The target was the bacterial oxidoreductase ylbE.

Target sequence: MYLASSELDWVILRPGTLVDSQGSGKVSAGLAIAYGEIPRDDVAAVLAALVERPGISRQIIELTQGATPIDLALSTLIPR

Starting nanobody sequence (residues are numbered sequentially along each chain): QVQLVESGGGLVQAGGTLKLSCAASGSISSMPLMAWYRQAPGKQRELVASIYKDGTITYADSVKGRFTISKDNAENTLYLRMNSLKPEDTAVYYCKATNIEGFIQLRYWGQGTQVTVSS

All structures and effects on binding described here came from computation rather than measurement.

## Candidate 1

The CDR3 substitutions F103->V, Q105->L and R107->L gave a far poorer predicted binder. In the parent sequence, here the starting nanobody, these residues formed backbone hydrogen bonds with target L13, V11 and D9, respectively, like a strand joining a sheet. Binder F103 also packed against target L13, P15 and V43, and binder R107 formed a salt bridge with target D9. The candidate could not be placed reliably, and the substitutions' effects could not be separated.

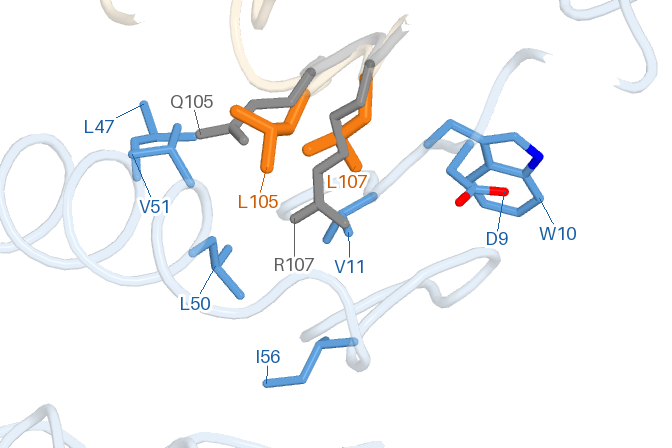
R107->L and Q105->L near target D9, V11, L50 and V51, with old side chains in gray, new ones in orange and target residues in blue. Here and below, any dashes link polar atoms that lie close in one sampled model; some don't hold up in repeat predictions, and the text doesn't count them.

## Candidate 2

With F103->G and R107->L, the nanobody was far less likely to bind, by the model. Glycine removed the aromatic ring and probably loosened the backbone. Leucine could reproduce neither the salt bridge nor arginine's hydrogen bonds to the backbone of target L50 and I56. No convincing complex emerged.

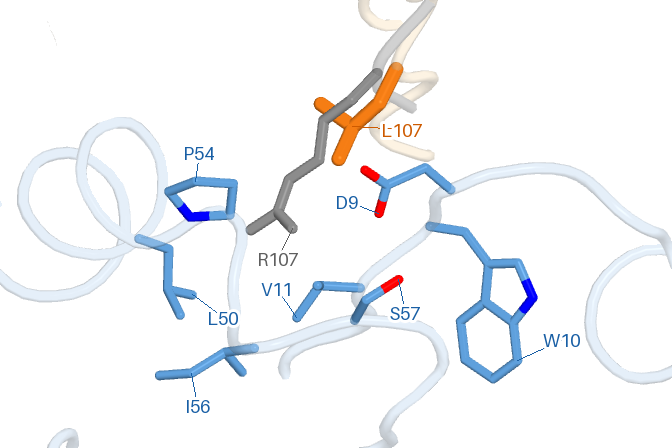
R107->L, laid onto the parent's pose, near target D9, L50 and I56.

## Candidate 3

Q105->Y alone produced a much poorer predicted binder. The glutamine had lain against target L50 and V51 and hydrogen-bonded to the backbone of target L47. No dependable pose was found with tyrosine, suggesting that its ring was too bulky for the space beside this helix.

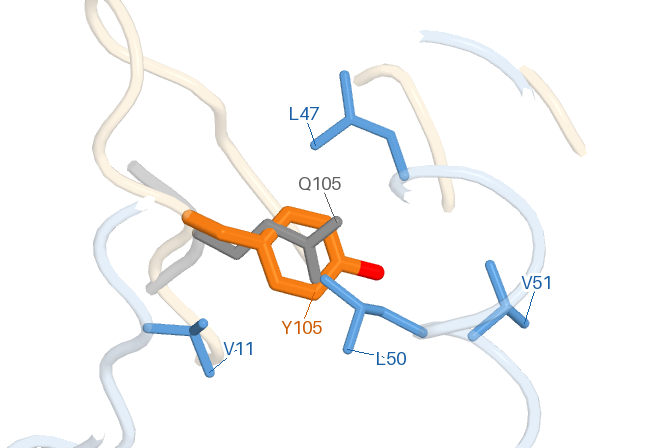
Q105->Y near target V11, L47, L50 and V51.

## Candidate 4

Combining I104->V, L106->A and R107->D made binding far less likely, by the model, and left the pose unresolved. Binder I104 had rested on target L3 and I12, and binder L106 on target L3 and W10. Both replacements offered less nonpolar surface, while aspartate at 107 would have faced the like charge of target D9. Repulsion was a plausible, but not isolated, cause.

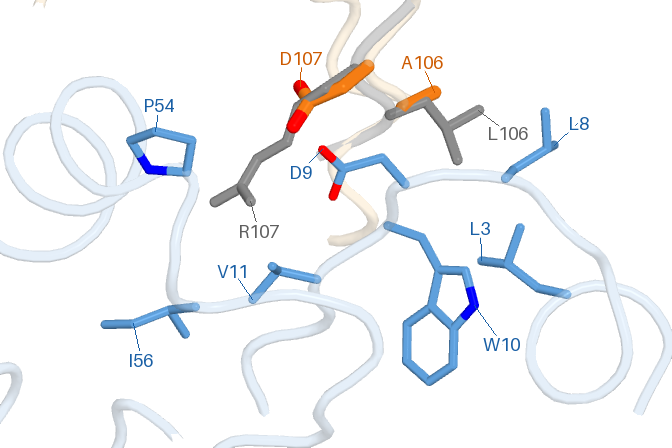
R107->D and L106->A, laid onto the parent's pose, near target L3, D9 and W10.

## Candidate 5

F103->L with Q105->K yielded a far poorer predicted binder, with no trustworthy placement. Leucine kept position 103 hydrophobic but lacked the broad ring that had covered target P15 and V43. Lysine brought a charge toward target L50 and V51, where burying it would probably have been costly.

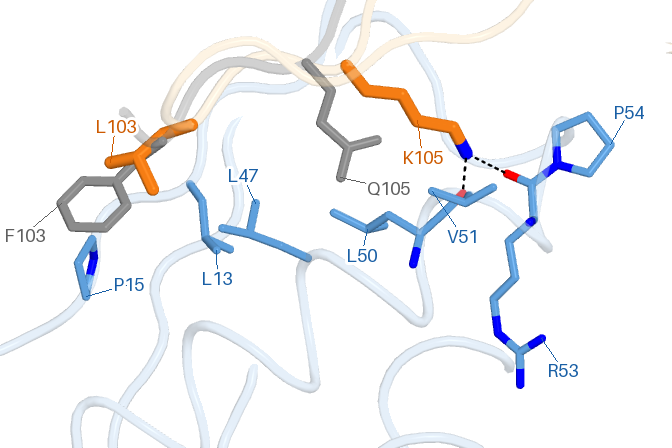
Q105->K and F103->L near target L13, P15, L50 and V51.

## Candidate 6

A candidate carrying G102->H and F103->S was much less likely to bind, by the model. Binder G102 had only grazed target L47, and histidine may have crowded that spot or restricted the loop. Serine was small and polar for the hydrophobic patch beneath position 103. The pose was too uncertain to distinguish these explanations.

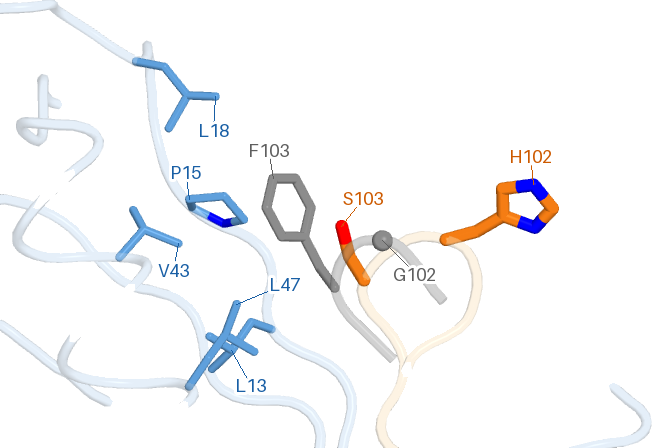
F103->S and G102->H, laid onto the parent's pose, near target L13, P15, V43 and L47.

## Candidate 7

F103->P and L106->F together made a far poorer predicted binder. Proline has no backbone NH, so it may have disturbed pairing with target L13 as well as removing the aromatic ring. Phenylalanine added bulk beside target L3 and W10, but without a reliable complex its effect was unknown.

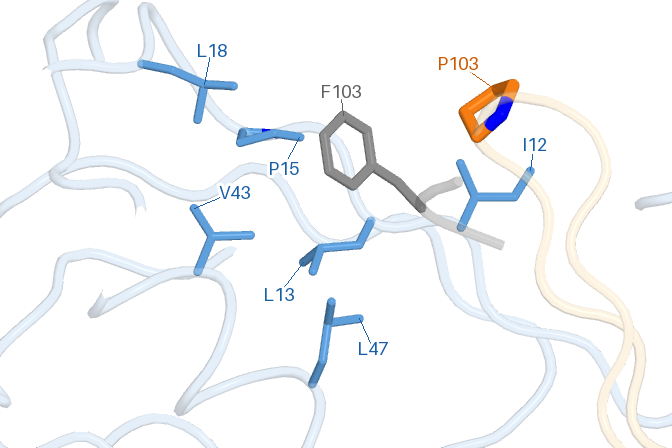
F103->P near target L13, P15, L18 and V43.

## Candidate 8

After L33->W in CDR1, the nanobody was about as likely to bind as before, by the model. Tryptophan packed against target V51 just as leucine had, so the extra hydrophobic surface apparently added little. The parent sequence was retained.

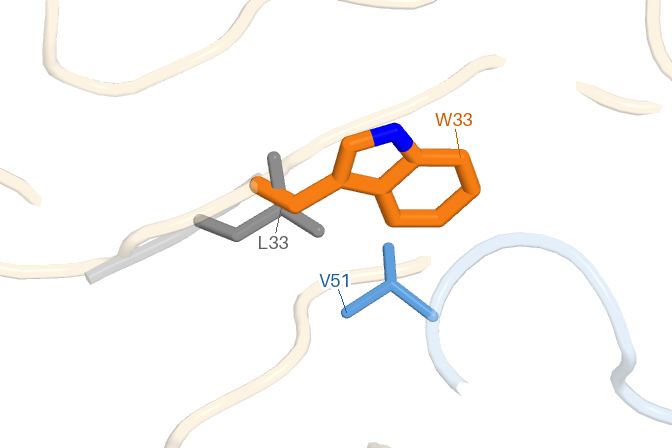
L33->W beside target V51.

## Candidate 9

The pair F103->I and L106->R resulted in a much poorer predicted binder that could not be positioned with confidence. Branched isoleucine may have fitted the patch at target L13, P15 and V43 less well than a flat ring. Arginine replaced a nonpolar contact with target L3 and W10, though its own effect was not resolved.

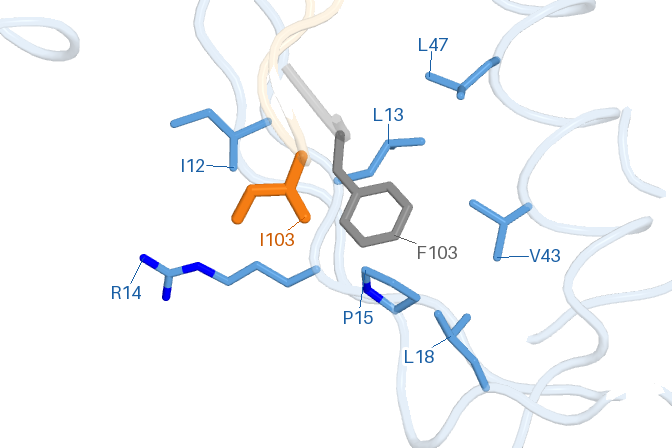
F103->I near target L13, P15, L18 and V43.

## Candidate 10

L33->Y, F103->M and R107->M left the nanobody far less likely to bind, by the model, with no credible pose. Because position 33 had tolerated tryptophan, the methionines were the likelier causes. This flexible, neutral side chain offered neither a rigid ring for target P15 nor a charge for target D9.

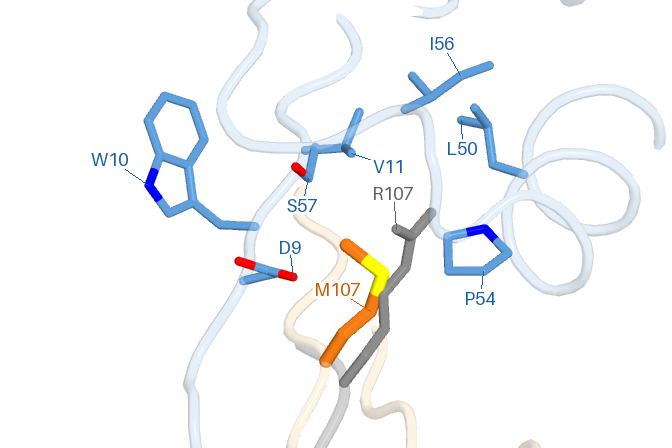
R107->M near target D9, L50, P54 and I56.

## Candidate 11

Introducing L33->F and R107->Y gave a far poorer predicted binder, again without a settled pose. An aromatic residue had already been accommodated beside target V51, which pointed to position 107. Tyrosine could donate a hydrogen bond, but could not pair its charge with target D9 and was unlikely to reach the backbone of both target L50 and I56.

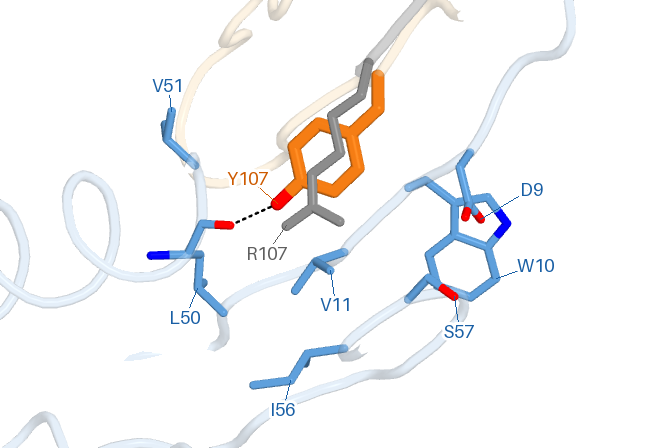
R107->Y near target D9, L50 and I56.

## Candidate 12

T58->K in CDR2, together with Q105->L, produced a better predicted binder, which became the parent sequence. Binder T58 had made no consistent contact, whereas lysine came just within reach of the oppositely charged target E52. Binder L105 gave up the hydrogen bond to target L47 but kept the backbone pairing with target V11 and the packing against target L50 and V51. Leucine plausibly suited this nonpolar site, although neither substitution was tested alone. Its tolerance here suggested that candidate 1 had suffered from the changes at 103 or 107.

Elsewhere, binder I100 gained packing on target L47, and binder R107 on target P54. Binder Y37 lost its packing on target P54, binder W109 its packing on target D9, and binder K96 its hydrogen bond to target V51.

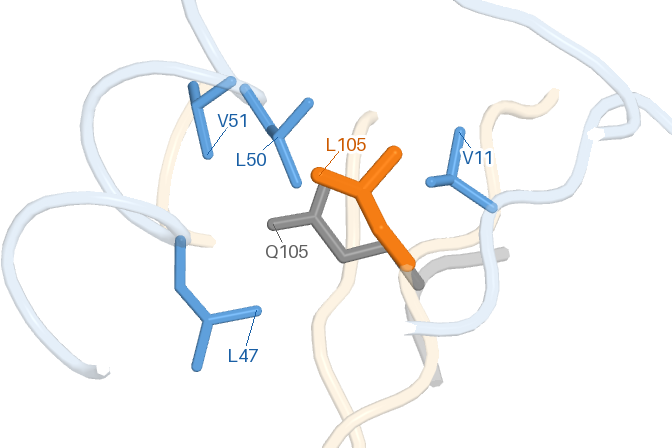
Q105->L near target V11, L47, L50 and V51.

## Candidate 13

With I100->H and I104->Y in CDR3, binding was less likely, by the model. Binder I100 had packed against target L47 and V51, but the more polar histidine merely brushed L47, which may explain the decline. Tyrosine at 104 preserved the contact with target I12. New hydrogen bonds from binder L4 and W109 to target S6, and from W109 to target E7, did not compensate, and both substitutions were discarded.

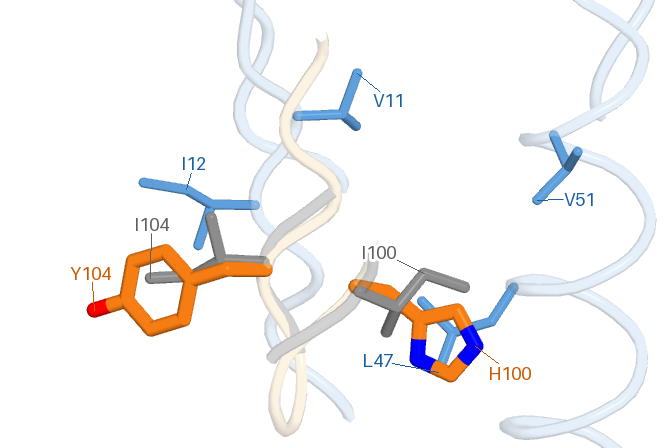
I104->Y and I100->H near target I12, L47 and V51.

## Candidate 14

The single substitution L33->D gave a better predicted binder and was carried forward. Aspartate made only marginal contact with target V51, where leucine had packed. However, binder Y37 returned to target P54, binder W109 packed on target D9 again, and binder K96 recovered its hydrogen bond to the backbone of target V51. The benefit therefore seemed indirect, perhaps a small change in how the nanobody sat. As with tryptophan, packing at position 33 appeared to matter little.

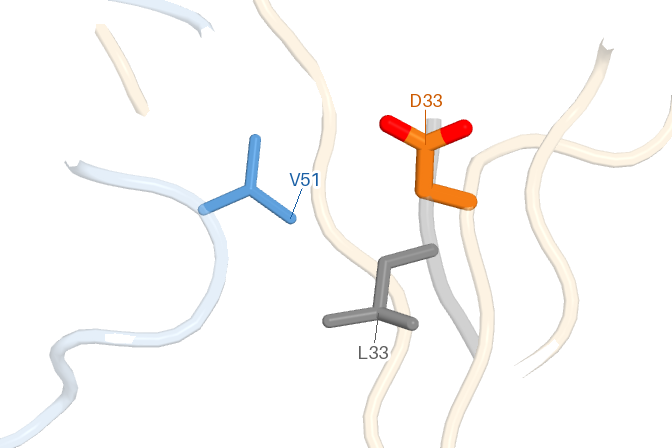
L33->D beside target V51.

## Candidate 15

Y52->T in CDR2, with N99->R and L106->R in CDR3, made the nanobody more likely to bind, by the model, and this became the parent sequence. Binder T52 lost the tyrosine's hydrogen bond to target E52, and position 99 had no persistent contact before or after. Binder R106 only skimmed target D9 and W10, whereas leucine had packed on W10, and binder I104 gained packing on target I12. These contacts did not clearly explain the improvement, though added positive charge may have complemented the acidic target. Arginine's tolerance at 106 implicated F103->I in the result for candidate 9.

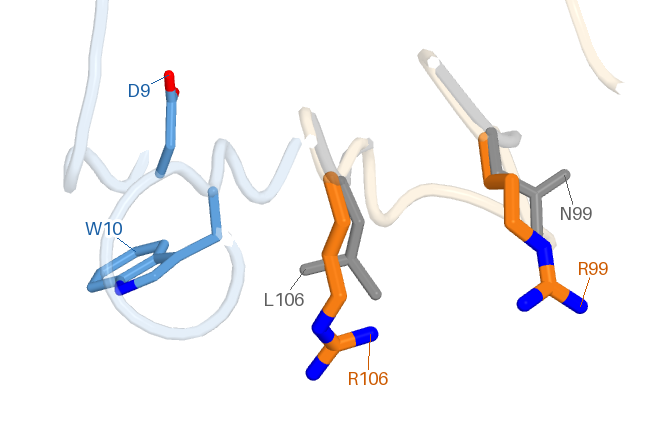
L106->R and N99->R, with target D9 and W10.

## Candidate 16

I104->M and R106->Y led to a poorer predicted binder and were not kept. Methionine still packed on target I12, tyrosine packed on target L8 and W10, and binder Y108 gained contact with target L8. The added packing did not account for the decline. Losing the charge near target D9, or isoleucine's preference for a strand conformation, may have contributed.

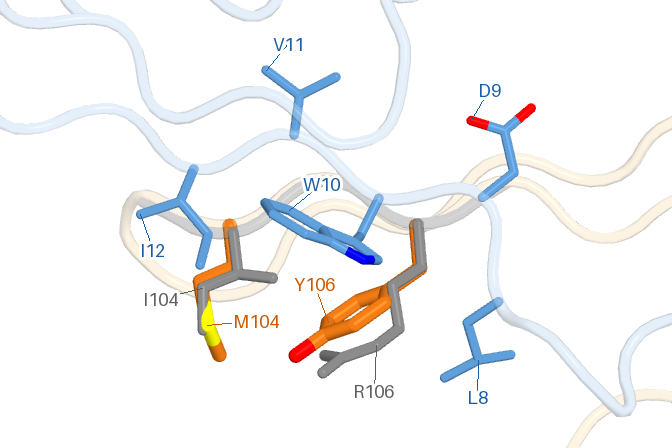
R106->Y and I104->M near target L8, D9, W10 and I12.

## Candidate 17

I28->L in CDR1 gave neither a better nor a poorer predicted binder. Neither residue made lasting contact with the target, consistent with a conservative change outside the interface. The parent sequence was unchanged.

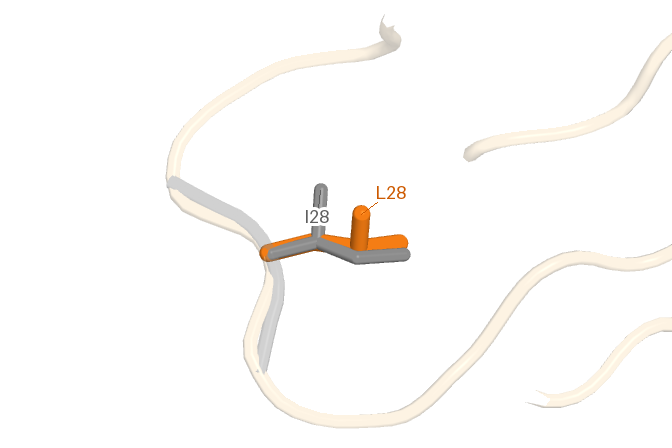
I28->L, with no target residue close enough to be drawn.

## Final design and target preferences

Candidate 15 was the best overall and a far better predicted binder than the starting nanobody. It carried L33->D, Y52->T, T58->K, N99->R, Q105->L and L106->R.

Final sequence: QVQLVESGGGLVQAGGTLKLSCAASGSISSMPDMAWYRQAPGKQRELVASITKDGTIKYADSVKGRFTISKDNAENTLYLRMNSLKPEDTAVYYCKATRIEGFILRRYWGQGTQVTVSS

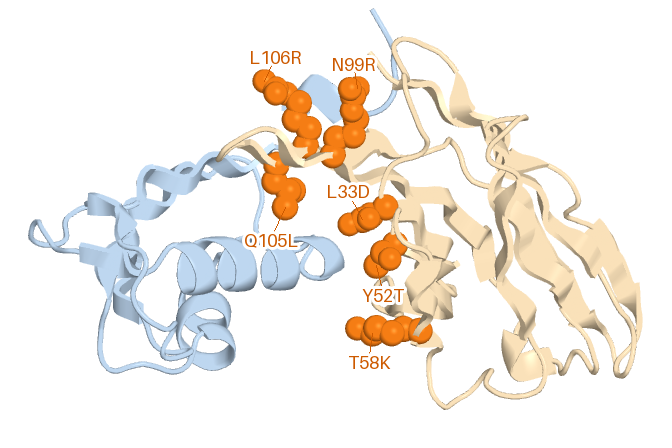
The whole final complex, with the target in pale blue, the binder in pale orange and side chains that differ from the start as orange spheres.

The predictions favored a CDR3 strand whose positions 103, 105 and 107 paired with the backbone of target L13, V11 and D9. Position 103 was best served by phenylalanine, covering target L13, P15, L18 and V43. Position 107 was best served by arginine, which formed a salt bridge with target D9 and hydrogen bonds to the backbone of target L50, R53 and I56. Every candidate that replaced either was a far poorer predicted binder, although each also carried other substitutions.

Medium-sized aliphatic residues suited the other nonpolar sites, with binder L105 against target L50 and V51, I100 against target L47, and I104 against target I12. Around this core, binder K58 formed a salt bridge and binder S50 a hydrogen bond with target E52. Binder K96 hydrogen-bonded to the backbone of target V51, and binder Y37 and W109 packed on target P54. Positions 33 and 106 accepted charged residues, and larger rings there brought no evident gain. The predictions argued against tyrosine at 105 and, less directly, against lysine at 105, histidine at 100, and loss of the ring at 103 or the positive charge at 107.